An exposed β-strand poses a double chemical problem: its backbone needs hydrogen-bond partners, while its side chains need neighbours of suitable shape and polarity. On this target, a DUF3467 domain-containing protein from the Terrabacteria group, the strand runs from hydrophobic residues into histidines and is flanked by loops. The binder is a 76-residue miniprotein.

Target sequence: MSNPEKSRQIQIEAPKDLKPIYSNFAIIHHNYNELVIDFAHVMPNMPHAQVQTRIVLTPYHAKLLLQALTHNLQNYEKRFGEIKMQGTGLPKRPPMGFDPHQVH

Starting binder: MKAKNFNVEFEYENPEYLRALEEFFEKNGIDFEEFLDNNVKEADGGSFAFPEKGKFYLVEYTKLGEKEFFFVIKRL

Here is the predicted structure of the unmutated complex.
């Protein structure tokens, strides 16, 4: 008699009250056994920038993250267009900073 | 760019790259000595990227000794 097969749901669960952080700066360090990514939020009007979170990865998992991020950005660009690096030199309206709906 | 307790060498193809790094740190309140002490000194090497005046730069650093680092600044 076969057991009814229940789907086993493998879930990645966030802690209760997980709060997202905004980051616009990252420092990547390495030693032989690990890579460390420090995420920070730098702002021109702040006296000191501080690391907001530190992620420790094995070199193997850092390489997997790089591959996953690369593919995700490629798919993003297929759907929404090329991400413009601000170093193109042409005057363009940036997607941020000059939106009147964000100014207060 | 100076740090009293560290010996840091910089390599760049154009002096404007170092100036861009200096401006980025100054404008964002990042003290270079504190950056080295808090973020760099325990690593064998590392990297970070930053935007400045519509351009993107990459900094790569390598530990040469206990308080001695080599920084390469590239424009992307």
């Amino acid at each position: 008699m076969s057991n009814p097969e229940k789907s086993r749901q493998i879930q990645i669960e966030a802690p209760k009250d997980l709060k997202p952080i905004y980051s616009n700066f990252a420092i990547i360090h390495h030693n032989y056994n690990e890579l460390v990514i420090d995420f920070a939020h730098v702002m021109p009007n702040m006296p000191h920038a501080q690391v907001q979170t530190r992620i420790v990865l094995t070199p193997y998992h850092a390489k997997l993250l790089l591959q996953a991020l690369t593919h995700n950005l490629q798919n993003y660009e297929k759907r929404f267009g090329e991400i413009k690096m601000q170093g193109t030199g042409l005057p363009k309206r940036p997607p941020m900073g000059f939106d009147p709906h964000q100014v207060h | 760019m100076k740090a009293k307790n560290f010996n840091v060498e910089f390599e760049y193809e154009n002096p404007e790259y170092l100036r861009a790094l200096e401006e980025f740190f100054e404008k964002n309140g990042i003290d270079f000595e504190e950056f080295l002490d808090n973020n760099v000194k325990e690593a064998d090497g590392g990297s970070f990227a930053f935007p400045e005046k519509g351009k993107f730069y990459l900094v790569e650093y390598t530990k040469l000794g206990e308080k001695e680092f080599f920084f390469v600044i590239k424009r992307l």

All structures and changes in binding here are predictions, not measurements. Substitutions always refer to the binder, and target residues are marked as such.

Is the F35Q mutant a better binder than the starting design? Yes, it is predicted to be better. Phe35, in the second helix, rests against target Ile27, whereas Gln35 has no lasting partner. Nearby, Asn39 and Ala43 lose their contacts and Val40 settles against target His29 and Val36; farther away, Lys27 gains a backbone hydrogen bond to target Asn45. Removing the ring may let the binder seat itself more comfortably. F35Q is carried forward.

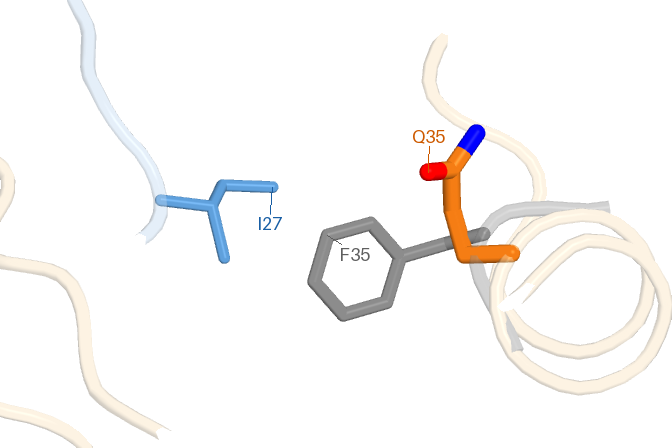
F35Q beside target Ile27, with the old side chain gray, the new one orange and the target's residues blue. The close-ups each come from a single predicted structure, whose polar contacts are dashed; the text goes by what most predictions agree on, which may be fewer bonds.

With I30L, is binding tightened or loosened? Loosened, by the look of the prediction. Loop residue Ile30 only grazes target Val42 and Ala49, and leucine presses more fully against both. The closer contact does not explain the loss. Ile30 stays.

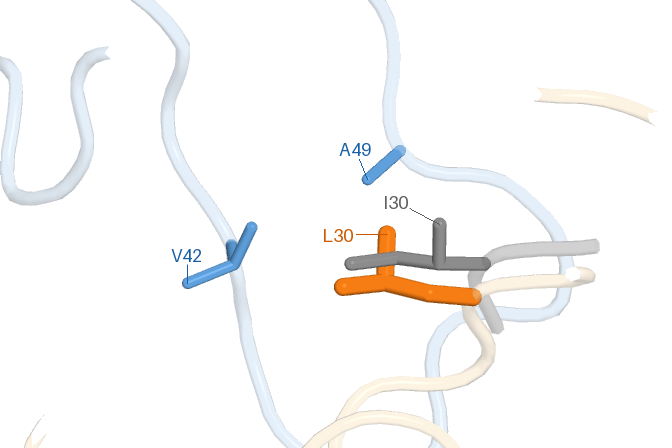
I30L with target Val42 and Ala49.

Does F24L strengthen or weaken the complex? It weakens the modelled complex. Phe24, in the first helix, lies against target Phe25. Leucine loses that contact, and Val40 also comes away from target Val36. The aromatic ring probably supplies reach that leucine lacks, and Phe24 is retained.

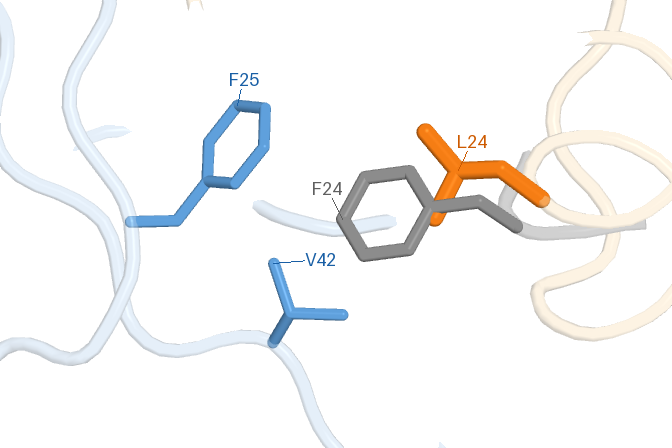
F24L with target Phe25 and Val42.

How should N28S+F48M rank against the best design so far? Below it in predicted binding. In the first helix, Asn28 sits against target Val42, while serine only brushes that loop. In the second strand, Met48 still meets target Phe25 and Ile27, as Phe48 does. Lys27 loses its backbone bond to target Asn45. Either substitution could be responsible, and neither is kept.

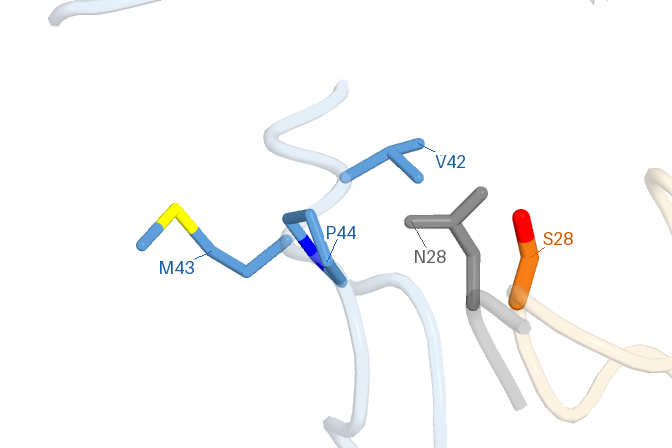
N28S with target Val42, Met43 and Pro44.

Is the G45L version a better binder than the best design so far? No, it is predicted to be far poorer. Gly45, in the second strand, pairs backbone to backbone with target His30. With leucine, no reliable bound arrangement emerges, which suggests that the paired strands leave no room for a bulky side chain here. Gly45 stays.

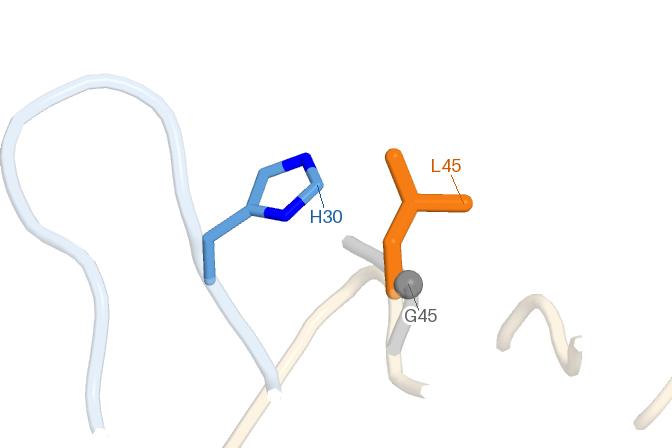
G45L with target His30.

With N28Y+F56N, does binding tighten or loosen? It is predicted to tighten. Tyr28 keeps the contact with target Val42, extends over target Met43, Pro44 and Leu90, and hydrogen-bonds to that leucine's backbone. In the third strand, Asn56 trades phenylalanine's packing against target Met85 and Gln86 for a hydrogen bond to the methionine's backbone. Phe24 and Pro51 also engage this target loop, although Lys27 loses its bond to target Asn45 and Val40 leaves target Val36. Tyrosine's broad ring and polar tip plausibly help bridge the target's loops, but its effect cannot be separated from that of Asn56. Both are carried forward.

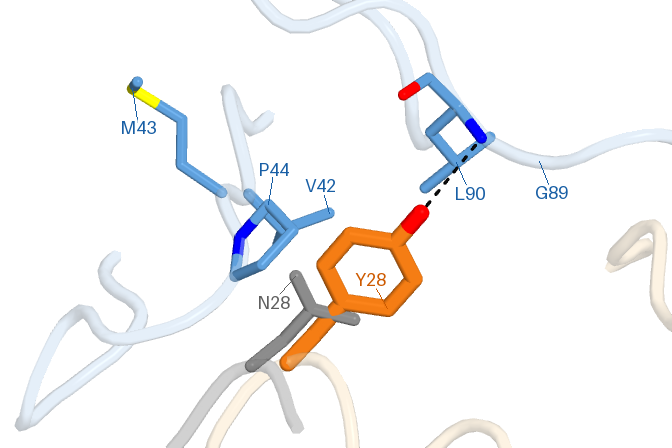
N28Y with target Val42, Met43, Pro44 and Leu90.

Does S47A+K53R+Y61F strengthen or weaken the complex? It is expected to weaken it. Ala47 preserves the strand pairing with target Ile28, but loop residue Arg53 loses the backbone bond that lysine makes to target Gly87. In the third strand, Phe61 touches target Ile27 and His29 but lacks the hydroxyl for tyrosine's hydrogen bond to that histidine. The lost bonds may outweigh new contacts at Ala43 and Asp44. The mutant is set aside.

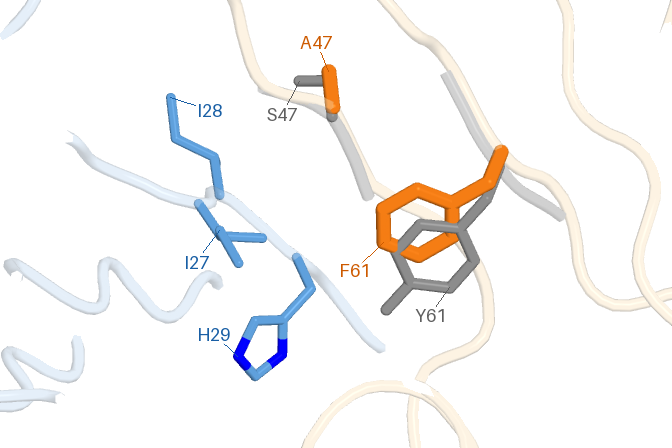
S47A+Y61F with target Ile27, Ile28 and His29.

Where does Q35F rank against the best design so far? Below it, as computed. The restored ring meets target Ile27 again, and the earlier packing of Asn39 and Ala43 returns, but Tyr61 loses target His29 and Glu42 loses target Asn31. Phenylalanine now trails glutamine in two backgrounds, apparently because its own contact comes at the expense of others. Gln35 stays.

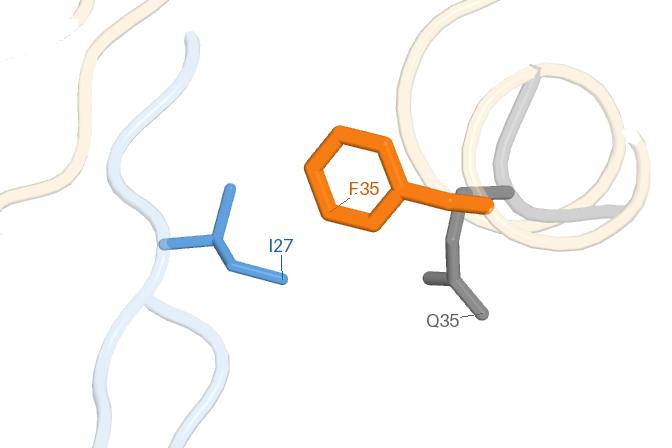
Q35F with target Ile27.

Does N39G make a better binder? No, the two are predicted to be on par. Asn39, in the second helix, only skims target His29, so glycine seems to give up little by losing that contact. Asn39 is retained.

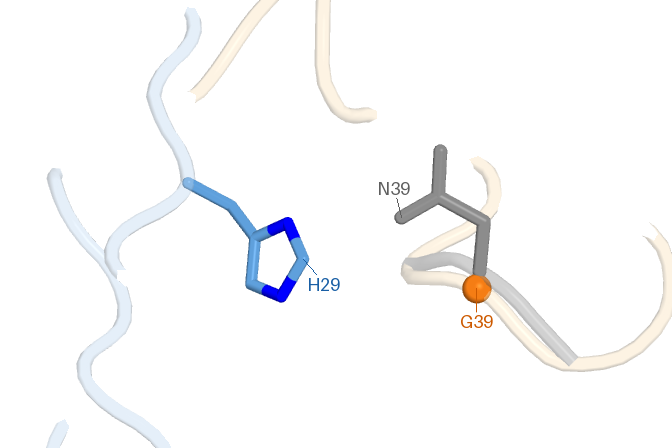
N39G with target His29.

With F24L+E42I+G46Y, is binding tightened or loosened? Greatly loosened in the prediction, with no dependable placement of the binder. Beforehand, Phe24 contacts target Phe25 and Leu90, Glu42 hydrogen-bonds to target Asn31, and Gly46 lies lightly along target Ile28 to His30. Tyrosine might crowd the strand pairing, but F24L is already unfavorable alone, so the blame cannot be apportioned. None is kept.

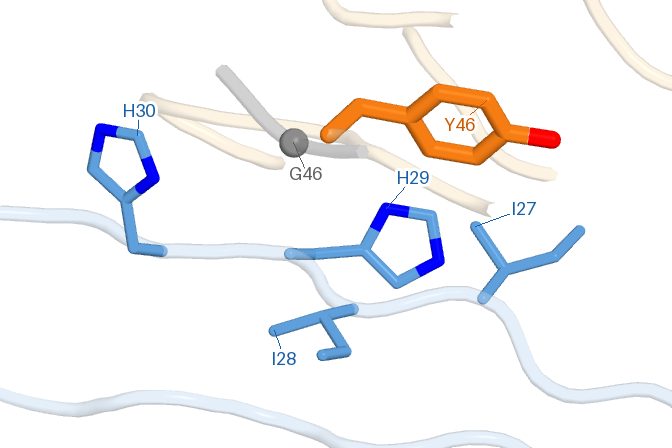
G46Y laid onto the earlier design's pose, beside target Ile27 to His30.

Does Y28Q+E34A+K53Q strengthen or weaken the complex? It weakens the computed complex greatly. Gln28 still meets target Val42 and bonds to the backbone of target Met43, but covers less surface than tyrosine. Ala34 loses glutamate's hydrogen bond to target His48, and Gln53 loses the backbone bond to target Gly87. The binder shifts, and Phe24 and Pro51 also leave the target's Gly87 to Leu90 loop. Several supports seem to fail together, and the mutant is dropped.

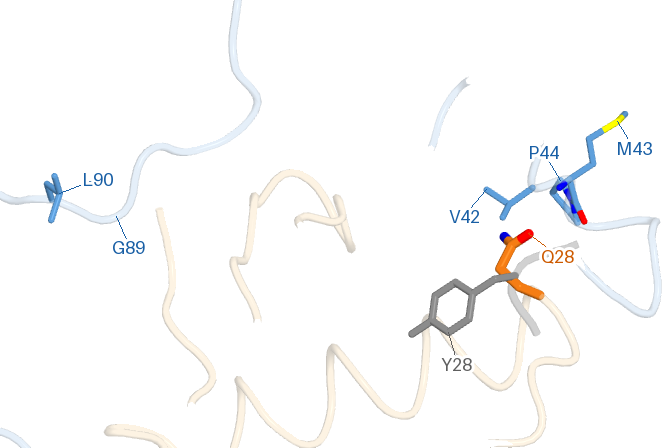
Y28Q with target Val42, Met43, Pro44 and Leu90.

How should E34L+A43G+P51L be ranked? Far below the best design so far in predicted binding. It replaces Glu34, the partner of target His48; Ala43, which grazes target His29 to Asn31; and Pro51, which rests on target Gly87, Gly89 and Leu90. Losing proline and adding glycine could make the backbone too flexible, but there is no trustworthy bound structure to check this against. None is kept.

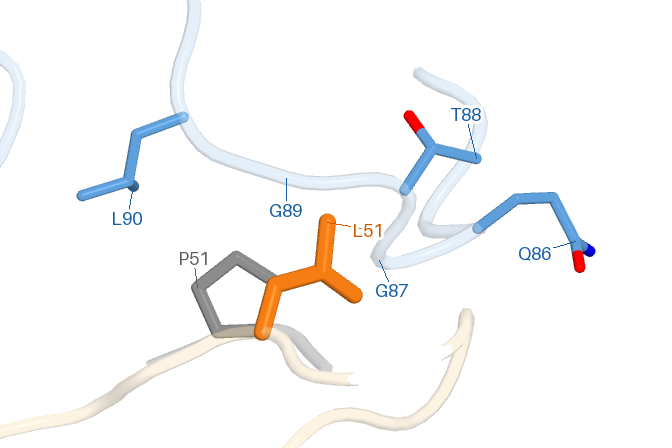
P51L laid onto the earlier design's pose, beside target Gln86 to Leu90.

Is K53I+Y61R a better binder than the best design so far? No, it is expected to be much poorer. Ile53 loses the backbone bond to target Gly87. Arg61 still hydrogen-bonds to target His29, but without tyrosine's packing. Gly29 gains a backbone bond to target Ala49, while Gly45 loses part of its bonding to target His30. Weakened support around the paired strands may be the cause. Lys53 and Tyr61 stay.

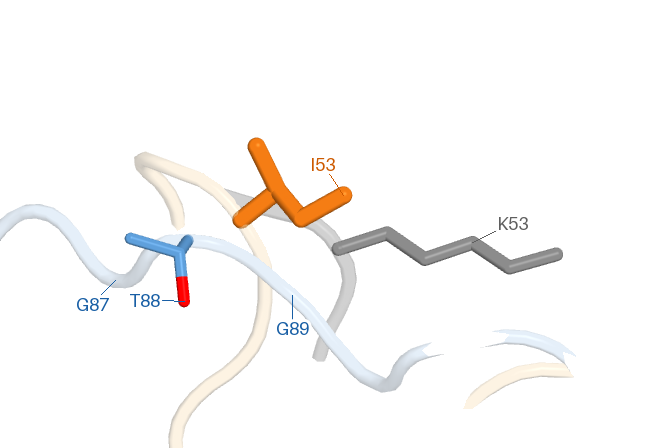
K53I with target Gly87, Thr88 and Gly89.

With G29K+Q35L+A43F, is binding tightened or loosened? Tightened, according to the model. Where loop residue Ala43 hardly reaches the target, phenylalanine lies against target His29, His30, Val36 and Arg54. Lys29 meets target Pro47, in place of glycine's faint contact with target Met46, and Leu35 brushes target Ile27. Glu42 gains a salt bridge to target Arg54 and Asp44 a hydrogen bond to target Asn31, while Phe24 and Tyr28 release target Leu90. An aromatic ring should suit a patch of histidine, valine and arginine, though this mutant does not isolate its effect. All three are carried forward.

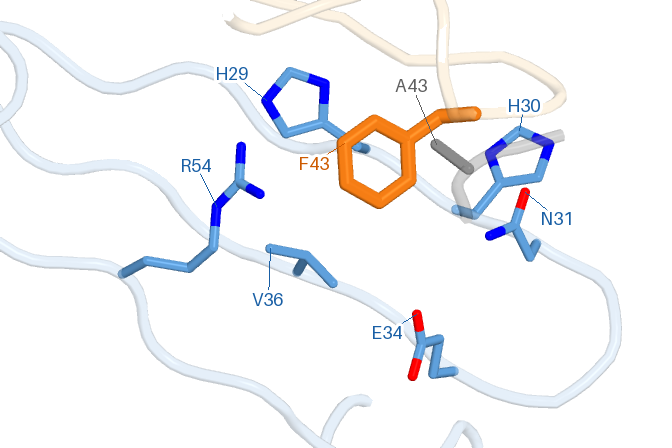
A43F with target His29, His30, Val36 and Arg54.

Does S47F+A49F+N56V strengthen or weaken the complex? It is predicted to weaken it severely, leaving no credible docked arrangement. Beforehand, Ser47 pairs with target Ile28, Ala49 grazes target Phe25, and Asn56 rests on target Gly87. Large rings on the pairing strand may obstruct its approach, although Val56 could contribute too. The mutant is dropped.

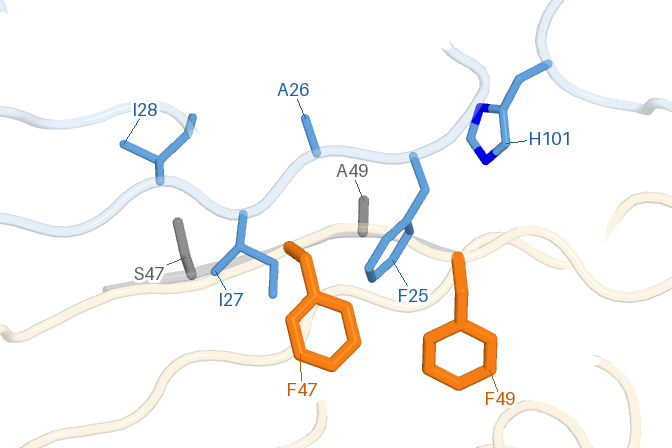
S47F+A49F laid onto the earlier design's pose, beside target Phe25 to Ile28.

How does F43I rank against the best design so far? Below it in modelled binding. Isoleucine keeps target His29 but loses target His30, Val36 and Arg54, and Asp44 loses its hydrogen bond to target Asn31. Hydrophobicity alone appears insufficient where a broad, flat ring can span the patch. Phe43 stays.

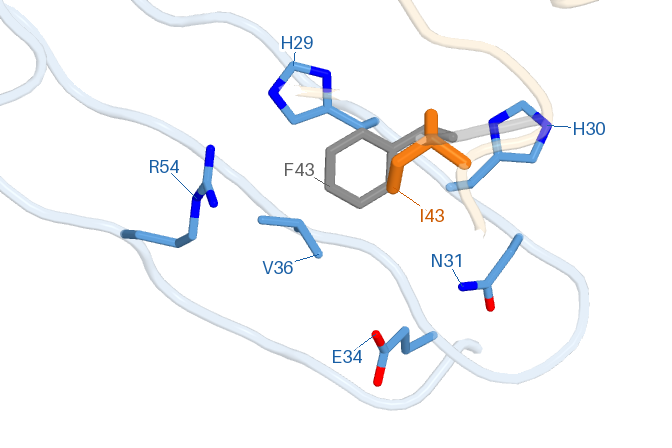
F43I with target His29, His30, Val36 and Arg54.

Is the D44L+F48R version a better binder? No, it is computed to be far poorer. Leu44 keeps aspartate's backbone bonds to target His30 and Asn31 and adds contact with target Tyr32. Arg48 still lies against target Phe25 and Ile27, while Lys29 leaves target Pro47. A charge on that hydrophobic patch is a likely cost, though D44L may share the blame. Neither is kept.

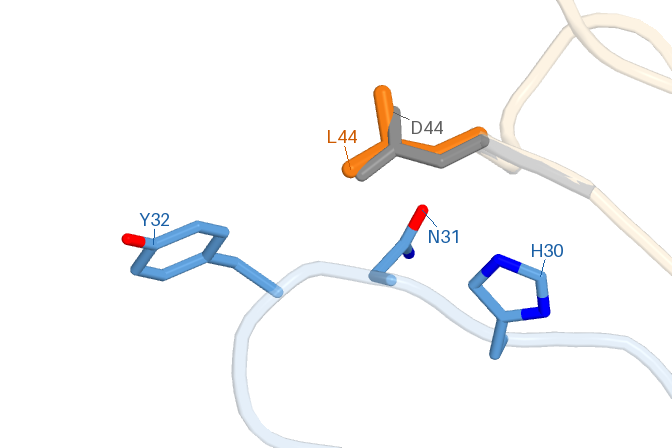
D44L with target His30, Asn31 and Tyr32.

With V40L+E42D+E52Y, is binding tightened or loosened? Seemingly neither, in the prediction. Leu40, like valine, makes only glancing contact. The shorter Asp42 gives up the salt bridge to target Arg54 and gains a backbone hydrogen bond to target Asn31, while position 52, previously unengaged, bonds backbone to backbone with target Gly87. These changes may cancel, or each may matter little. None is carried forward.

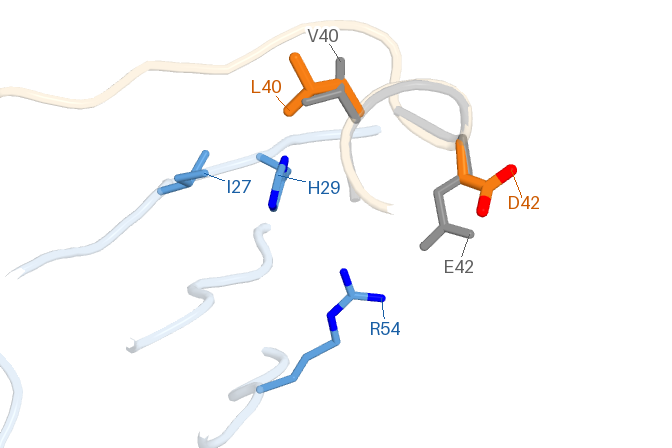
V40L+E42D with target Ile27, His29 and Arg54.

Does K29G+N39K strengthen or weaken the complex? It is predicted to do neither. Gly29 gives up lysine's packing against target Pro47, Lys39 remains as peripheral as asparagine, and Pro51 gains contact with target Leu90. Neither substituted position seems decisive, and the mutant is not adopted.

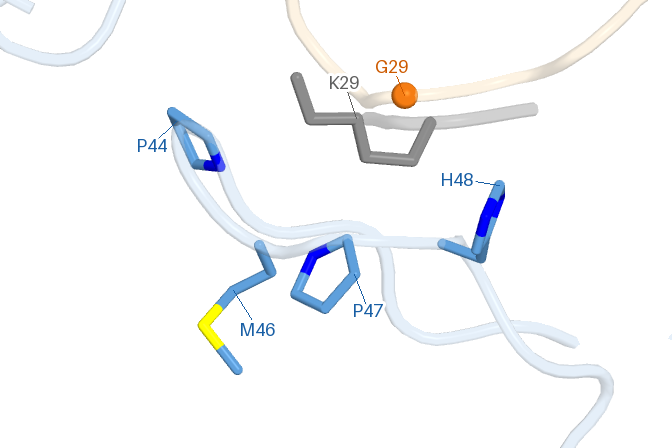
K29G with target Pro44, Met46, Pro47 and His48.

The best design overall carries N28Y+G29K+F35L+A43F+F56N relative to the start. It is predicted to bind far better than the start, and its interface is modelled with confidence.

Final binder: MKAKNFNVEFEYENPEYLRALEEFFEKYKIDFEELLDNNVKEFDGGSFAFPEKGKNYLVEYTKLGEKEFFFVIKRL

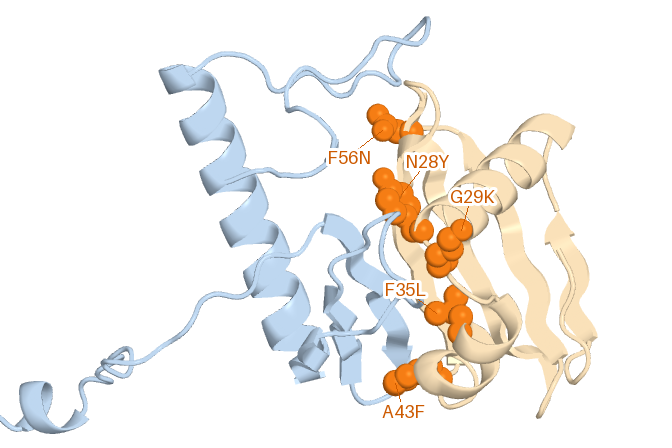
The final complex, with the target pale blue, the binder pale orange and the side chains that differ from the start as orange spheres.

The predictions favor a binder that pairs its backbone with target Ile28 and His30 through positions 44, 45 and 47, with glycine at 45. Around that strand they favor aromatic side chains: Phe24 against target Phe25, and Phe43 across target His29, His30, Val36 and Arg54. Evidence from combined substitutions, which is less direct, also supports Phe48 on target Phe25 and Ile27, Tyr28 on target Val42 to Pro44, Tyr61 at target His29, and keeping Glu34 and Lys53. Positions 29, 39, 40 and 52 appear more tolerant.

The predictions argue against adding bulk along positions 45 to 47 and 49, placing a charge on the hydrophobic patch, or exchanging the rings at 24 and 43 for branched aliphatic side chains. They also disfavor phenylalanine at 35 and leucine at 30, even though each touches the target more than the residue that outperforms it.